Redesigning a minibinder against CbiX

The starting design is a three-helix minibinder of 68 residues, modelled against the cobalamin biosynthesis protein CbiX from Clostridiaceae.

Target sequence: MKTGLFVLGHGSQAQEADEIFSNIVEMVMNITDFEVVGLGSLQISKPSFEEGIEDLIRRGAEHIVIVPMFIFEGNHVKYDIPEALEKIRADYPTVKFTMGKHIGADSRIASIIEERAKQALEV

Starting binder: SNMTKEEEEGDLILKYLAYDIVEQMGDYGDDPKKVQELLEMVGNAEPKEFGALFMMLMKKAEEVMAAN

The two are predicted to dock like this:
């Protein structure tokens, strides 16, 4: 079963945010065992969630794991992602979809924040 | 230490997450002009400012989400 990793972002009006998102996904590609890697955004940016999933399916993915690149699990985002996924499942019933945990309050992110805060104080 | 690669990757991650936080504030109905100003602030921030910027944005986002 060909595996796909899909990194899901929010999307942004800032073009730089889209560029950084792509760079982060490239970092993932360099370390992952998943056979294909894709990306998409909930809003604003392209490809959309649906477009990015369709691209992975065209590349032969039969099991797609979705990882939301979000720190906040706000009420709006909490409901939009599951709703969008249910529509995708209905359109692609032969593909297996697994929702991974969002990035959230990972200790590695906390370490980066602490390090940057200490650097600002050490002038 | 090899600070160039790991620090650059950490900087990119924090900067992306800062952009994302500001966009989520807009989802909760924050003022579009304020959202644009915050996006510009993120874009202009220097790496040494990212920790403080990120923490400030987290606090602002919590306030916006609690109000809506």
């Amino acid at each position: 079963m060909k595996t796909g990793l899909f990194v899901l972002g929010h999307g942004s009006q800032a073009q730089e945010a889209d560029e950084i998102f792509s760079n982060i996904v490239e970092m993932v590609m360099n370390i992952t065992d998943f056979e294909v890697v894709g990306l998409g955004s909930l809003q604003i940016s392209k490809p959309s969630f649906e477009e990015g999933i369709e691209d992975l399916i065209r590349r032969g993915a039969e099991h797609i794991v979705i990882v939301p690149m979000f720190i906040f699990e706000g009420n709006h985002v909490k409901y939009d992602i599951p709703e969008a996924l249910e529509k995708i499942r209905a359109d692609y019933p032969t593909v297996k979809f697994t929702m991974g945990k969002h990035i959230g309050a990972d200790s590695r992110i906390a370490s980066i924040i602490e390090e940057r805060a200490k650097q600002a104080l050490e002038v | 230490s090899n600070m160039t690669k790991e620090e650059e990757e950490g900087d990119l991650i924090l900067k992306y997450l800062a952009y994302d936080i500001v966009e989520q504030m807009g989802d909760y109905g924050d003022d579009p002009k304020k959202v644009q100003e915050l996006l510009e602030m993120v874009g202009n921030a220097e790496p040494k400012e990212f920790g403080a910027l990120f923490m400030m944005l987290m606090k602002k986002a919590e306030e916006v989400m609690a109000a809506n």

The binder's first helix supplies most of the interface. Its L12, I13 and Y16 cover a hydrophobic patch around target I20 and I24, while its E23 and D27 reach polar loops around target H10. The third helix lies against target I71, F72 and I113. All structures and binding effects here are computed estimates that await experimental confirmation. Each variant is built from and compared with the reference, meaning the best design so far.

We begin with L to E at position 12 and I to R at position 21. The takeaway is that predicted binding deteriorates sharply. In the reference, binder L12 rests on target I20 and M27, and binder I21 on target F72. The variant cannot be placed reliably, plausibly because both swaps put charges against greasy surfaces.

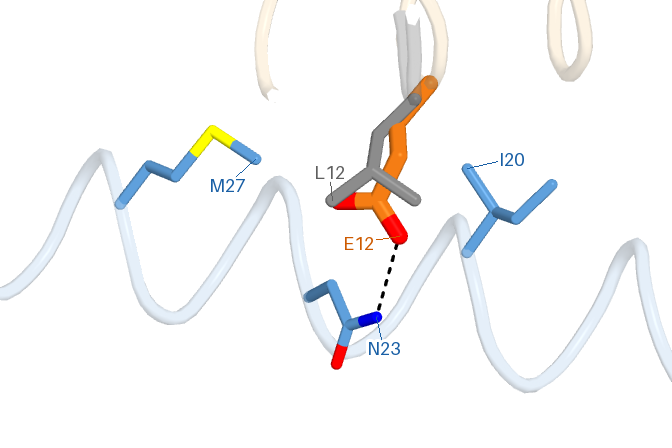
L to E at position 12 near target I20, N23 and M27, with the old side chain gray, the new one orange and target residues blue. The close-ups each come from a single predicted structure, whose polar contacts are dashed; some don't hold up in repeat predictions, and the text doesn't count them.

As a result of L to N at position 17 and I to E at position 21, much predicted affinity is lost. Binder L17 normally sits against target I71 and I109, extending the patch that binder I21 makes with target F72. Again no trustworthy pose emerges, which suggests that this stretch needs nonpolar partners.

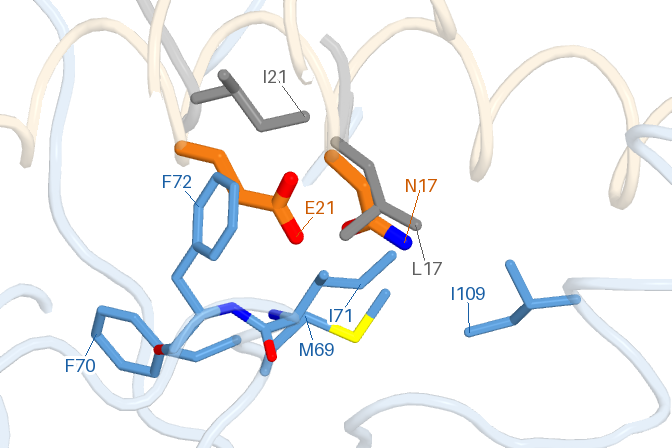
L to N at position 17 and I to E at position 21, laid onto the earlier pose beside target I71, F72 and I109.

Combining Y to N at position 19, G to K at position 43 and E to M at position 62 is a large loss for modelled binding. Binder Y19 covers target A14, E16 and A17 and hydrogen-bonds to that glutamate. Asparagine keeps only the A17 contact and bonds to target S12 instead. Binder K43 gains a salt bridge to target E16, while M62 finds no lasting partner. The new polar links probably cannot replace the ring's coverage.

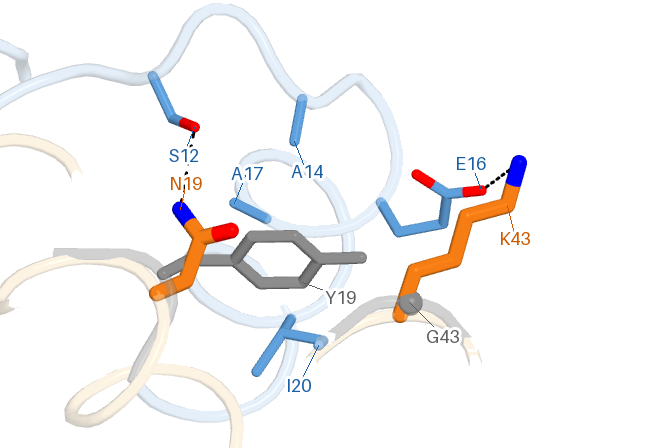
Y to N at position 19 and G to K at position 43, with target S12, A14, E16 and A17.

In the variant with L to F at position 39 and M to F at position 65, predicted recognition is far poorer than in the reference. Position 39 shifts from target Q13 to A14, and position 65 stays on target F72. The rings may be too bulky, but the contacts do not explain so large a drop.

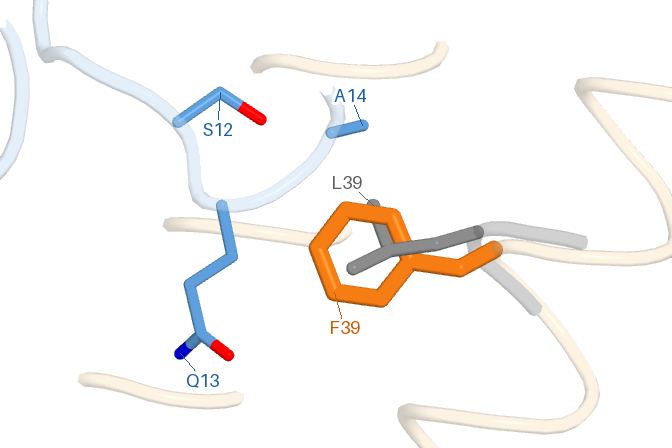
L to F at position 39, beside target S12, Q13 and A14.

With E to Y at position 7, L to V at position 14 and E to T at position 23, the modelled design seems to bind far less strongly. Position 7 loses its backbone hydrogen bond with target R116, and valine reaches target I112 but no longer I113. Threonine still meets target H10 but drops the glutamate's bonds to target S12 and the Q13 backbone. Shorter reach is a likely part of the cost.

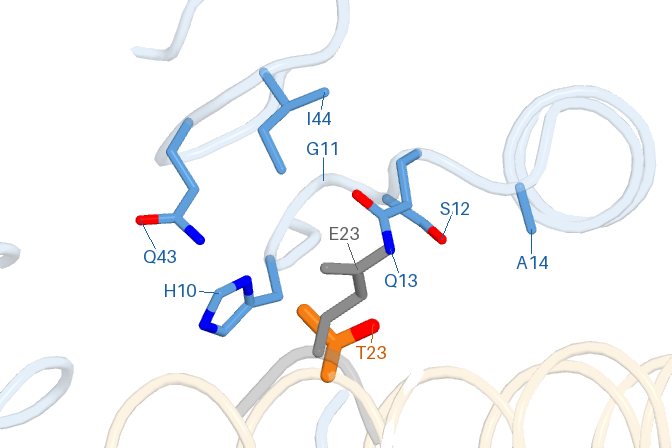
E to T at position 23, among target H10, S12 and Q13.

For D to N at position 20, I to L at position 21 and E to Y at position 23, the upshot is that computed binding worsens greatly. Locally things look attractive: asparagine bonds to the backbone of target M69 and I71, leucine touches target I71 and F72, and tyrosine keeps the bond to target S12. However, the bonds from position 23 to target Q13 and from binder D27 to target Q43 disappear. Perhaps the ring fits these polar loops badly, though no swap is isolated.

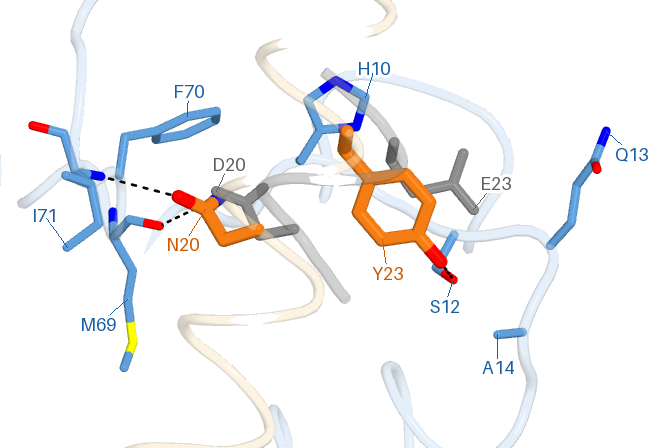
E to Y at position 23 and D to N at position 20, with target H10, S12, M69 and I71.

Following D to T at position 20, Q to E at position 24 and E to K at position 62, predicted affinity is gained. Threonine, like the aspartate, only grazes target H10, M69 and F70. Position 24 settles more firmly against target F70, and position 62, previously free, now lies on target F72. Closer packing and removal of a charge near hydrophobic residues at position 20 may both help. All three swaps enter the reference.

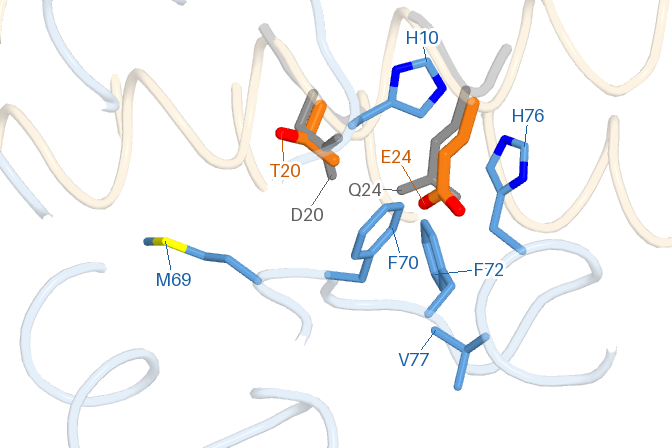
Q to E at position 24 and D to T at position 20, near target H10, M69, F70 and F72.

Pairing A to S at position 18 with G to A at position 51 is a gain for predicted binding. Position 18 has no persistent target contact either way. Where glycine only skims target I113 and R116, alanine sets a methyl group against the isoleucine. It may fill a small gap and steady the third helix, even as a few hydrophobic contacts slip elsewhere. Both swaps are carried forward.

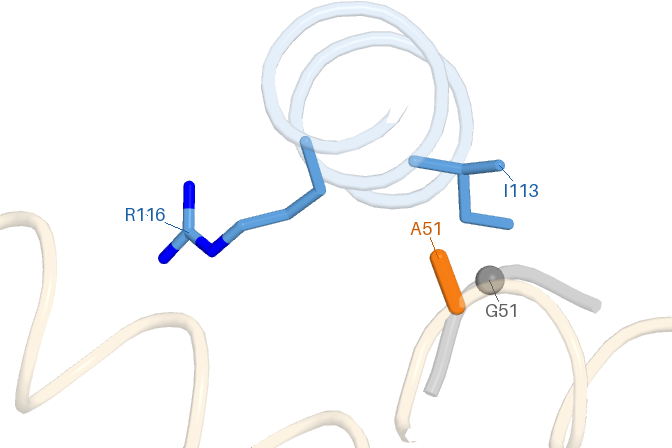
G to A at position 51, facing target I113 and R116.

In the variant carrying D to N at position 11 and D to L at position 30, computed recognition improves over the reference. Binder D11 forms a salt bridge with target R116, whereas asparagine hydrogen-bonds to the arginine and lies against it. A neutral amide appears sufficient here. Position 30 is in a loop without stable target contacts, but could contribute indirectly. The reference takes on both swaps.

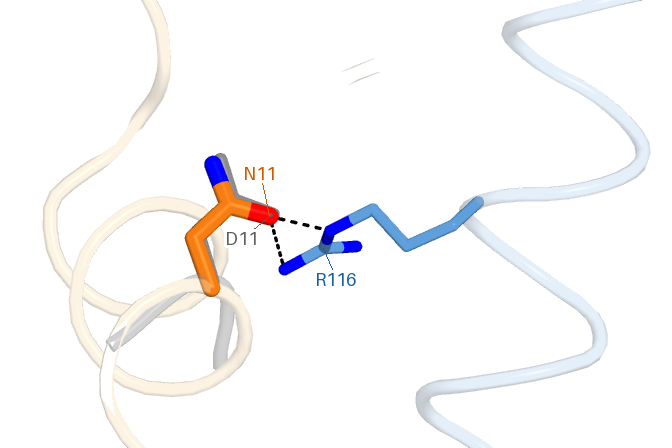
D to N at position 11, beside target R116.

Given N to K at position 44 and K to Q at position 48, the design seems, by prediction, to bind about as strongly as the reference. Binder K48 only brushes target A120 and V123, and glutamine lets even that go. Position 44 engages nothing before or after, so both sites look peripheral. Neither swap is kept.

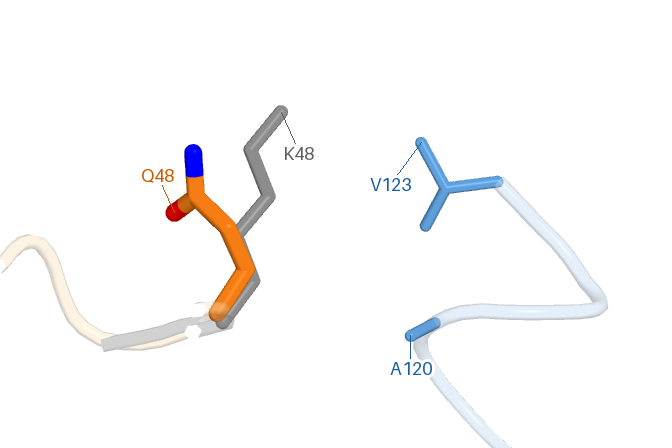
K to Q at position 48, near target A120 and V123.

Next come Y to F at position 28, K to E at position 33 and N to K at position 44. The takeaway is that expected binding holds steady. Without its hydroxyl, residue 28 loses the bond to the target N75 backbone and leans on target F72, while binder E24 gains a bond to the target I71 backbone. These changes may offset one another. Positions 33 and 44 stay off the interface, and the reference is unchanged.

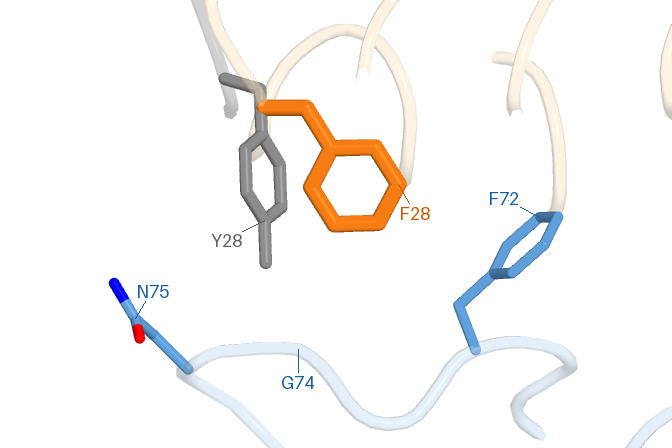
Y to F at position 28, with target F72, G74 and N75.

As a result of E to R at position 9, N to D at position 11 and L to V at position 12, modelled affinity falls steeply. Position 9 still touches target M27, and aspartate restores the salt bridge to target R116. Valine keeps target I20 but trades M27 for I24, and binder L17 loses target I109. A shorter, branched side chain less suited to a helix could be responsible, as could either charge change.

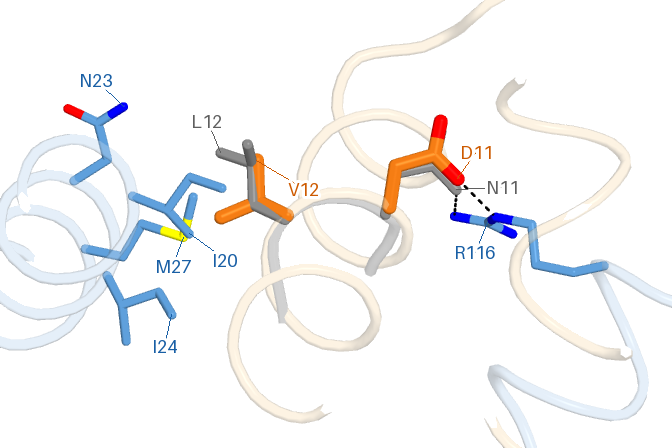
L to V at position 12 and N to D at position 11, with target I20, I24, M27 and R116.

Together, K to E at position 15 and E to Y at position 24 are a heavy loss for predicted binding. The lysine's salt bridge to target E16 gives way to two neighboring negative charges. Tyrosine leaves target F70 for F72, G74 and H76, bonding to the glycine's backbone. Repulsion is the simplest explanation, although the relocated side chain may also cost something.

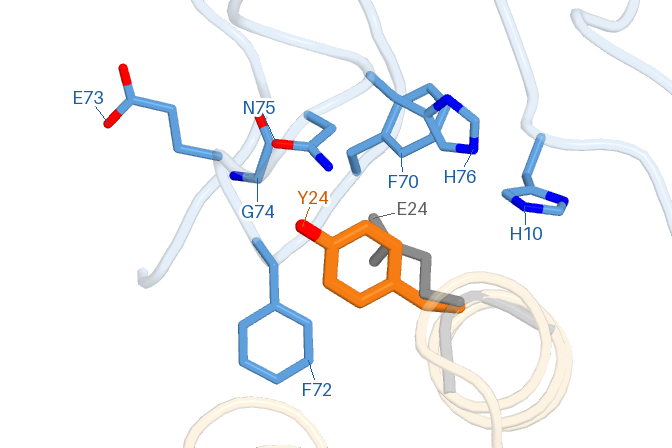
E to Y at position 24, among target F70, F72, G74 and H76.

In the variant with E to F at position 9 and L to F at position 14, modelled recognition is much poorer. Both rings reach further, adding target I24 at position 9 and target I113 and R116 at position 14. Meanwhile binder E7, L12 and L17 lose their respective contacts with target Q119, M27 and I109. The extra bulk may unseat the first helix.

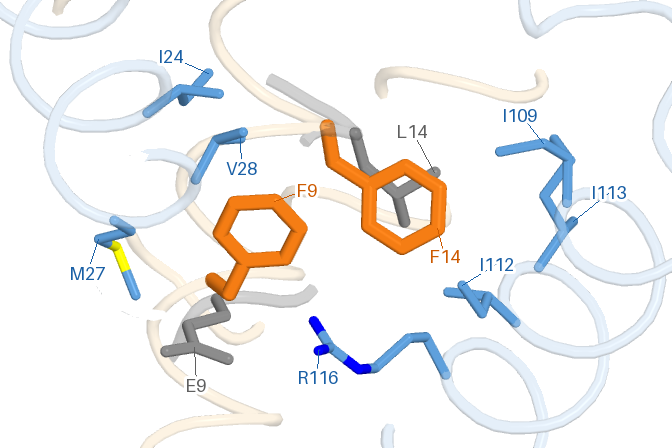
L to F at position 14 and E to F at position 9, with target I24, M27, I112, I113 and R116.

After N to E at position 11 and D to Y at position 27, the computed complex seems far weaker than the reference. Glutamate replaces the amide's contacts with a salt bridge to target R116. Binder D27 hydrogen-bonds to target H10, Q43 and H76, whereas tyrosine rests on that last histidine and bonds to target D80. Dismantling the compact polar network is a plausible cause.

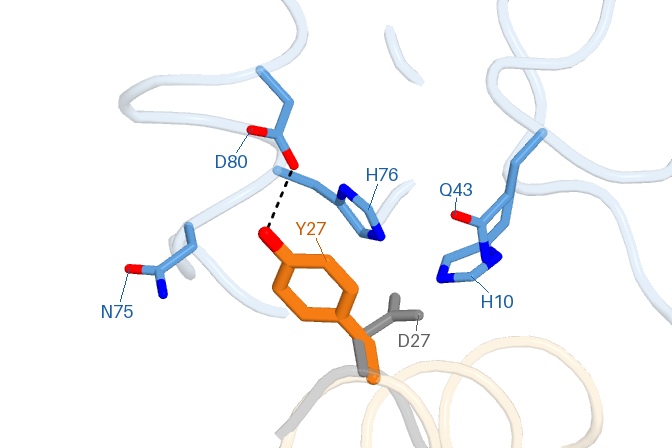
D to Y at position 27, with target H10, Q43, H76 and D80.

For E to R at position 7, E to Q at position 8 and A to I at position 51, the upshot is that predicted binding deteriorates badly. Position 7 gives up its bonds with target R116 and Q119, while position 8 has little contact to lose. Isoleucine meets target I113, R116 and A117, as alanine does by now, but binder M55 loses target I113 and binder L17 loses target I109. The larger residue may act as a wedge.

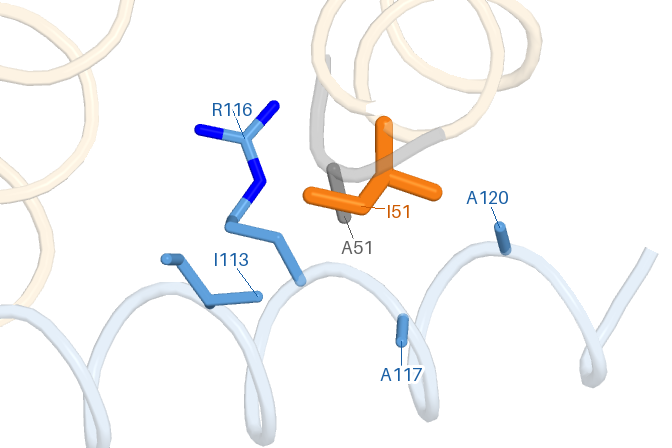
A to I at position 51, against target I113, R116 and A117.

The best design overall is predicted to bind far better than the start, with a confidently modelled interface. It carries D to N at position 11, A to S at position 18, D to T at position 20, Q to E at position 24, D to L at position 30, G to A at position 51 and E to K at position 62.

Final binder: SNMTKEEEEGNLILKYLSYTIVEEMGDYGLDPKKVQELLEMVGNAEPKEFAALFMMLMKKAKEVMAAN

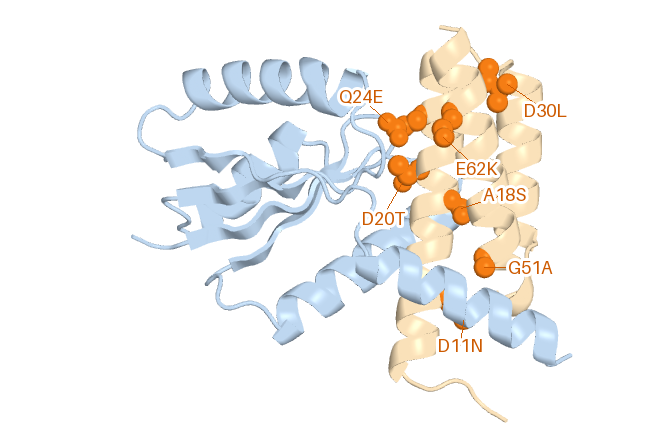
The final complex, with the target pale blue, the binder pale orange and side chains changed from the start as orange spheres.

Because the swaps come in groups, preferences at single positions remain inferences. The predictions favor a hydrophobic face of binder L12, I13, L14, Y16, L17 and I21, supported by F54, M55, M58 and M65 over target I71, F72 and I113. Alanine appears the best fit of those tried at position 51. Around this core they favor binder K15 and Y19 at target E16, binder E23 and D27 in the loops around target H10, and binder E7 and a neutral N11 at target R116. Binder T20, E24 and K62 are favored as a set near target F70 and F72.

The predictions argue against putting polar residues at positions 12, 17 and 21, placing an acid opposite target E16, or adding bulk at positions 14 and 51. On this surface, a side chain's new contacts seem worth little when established ones are lost around it.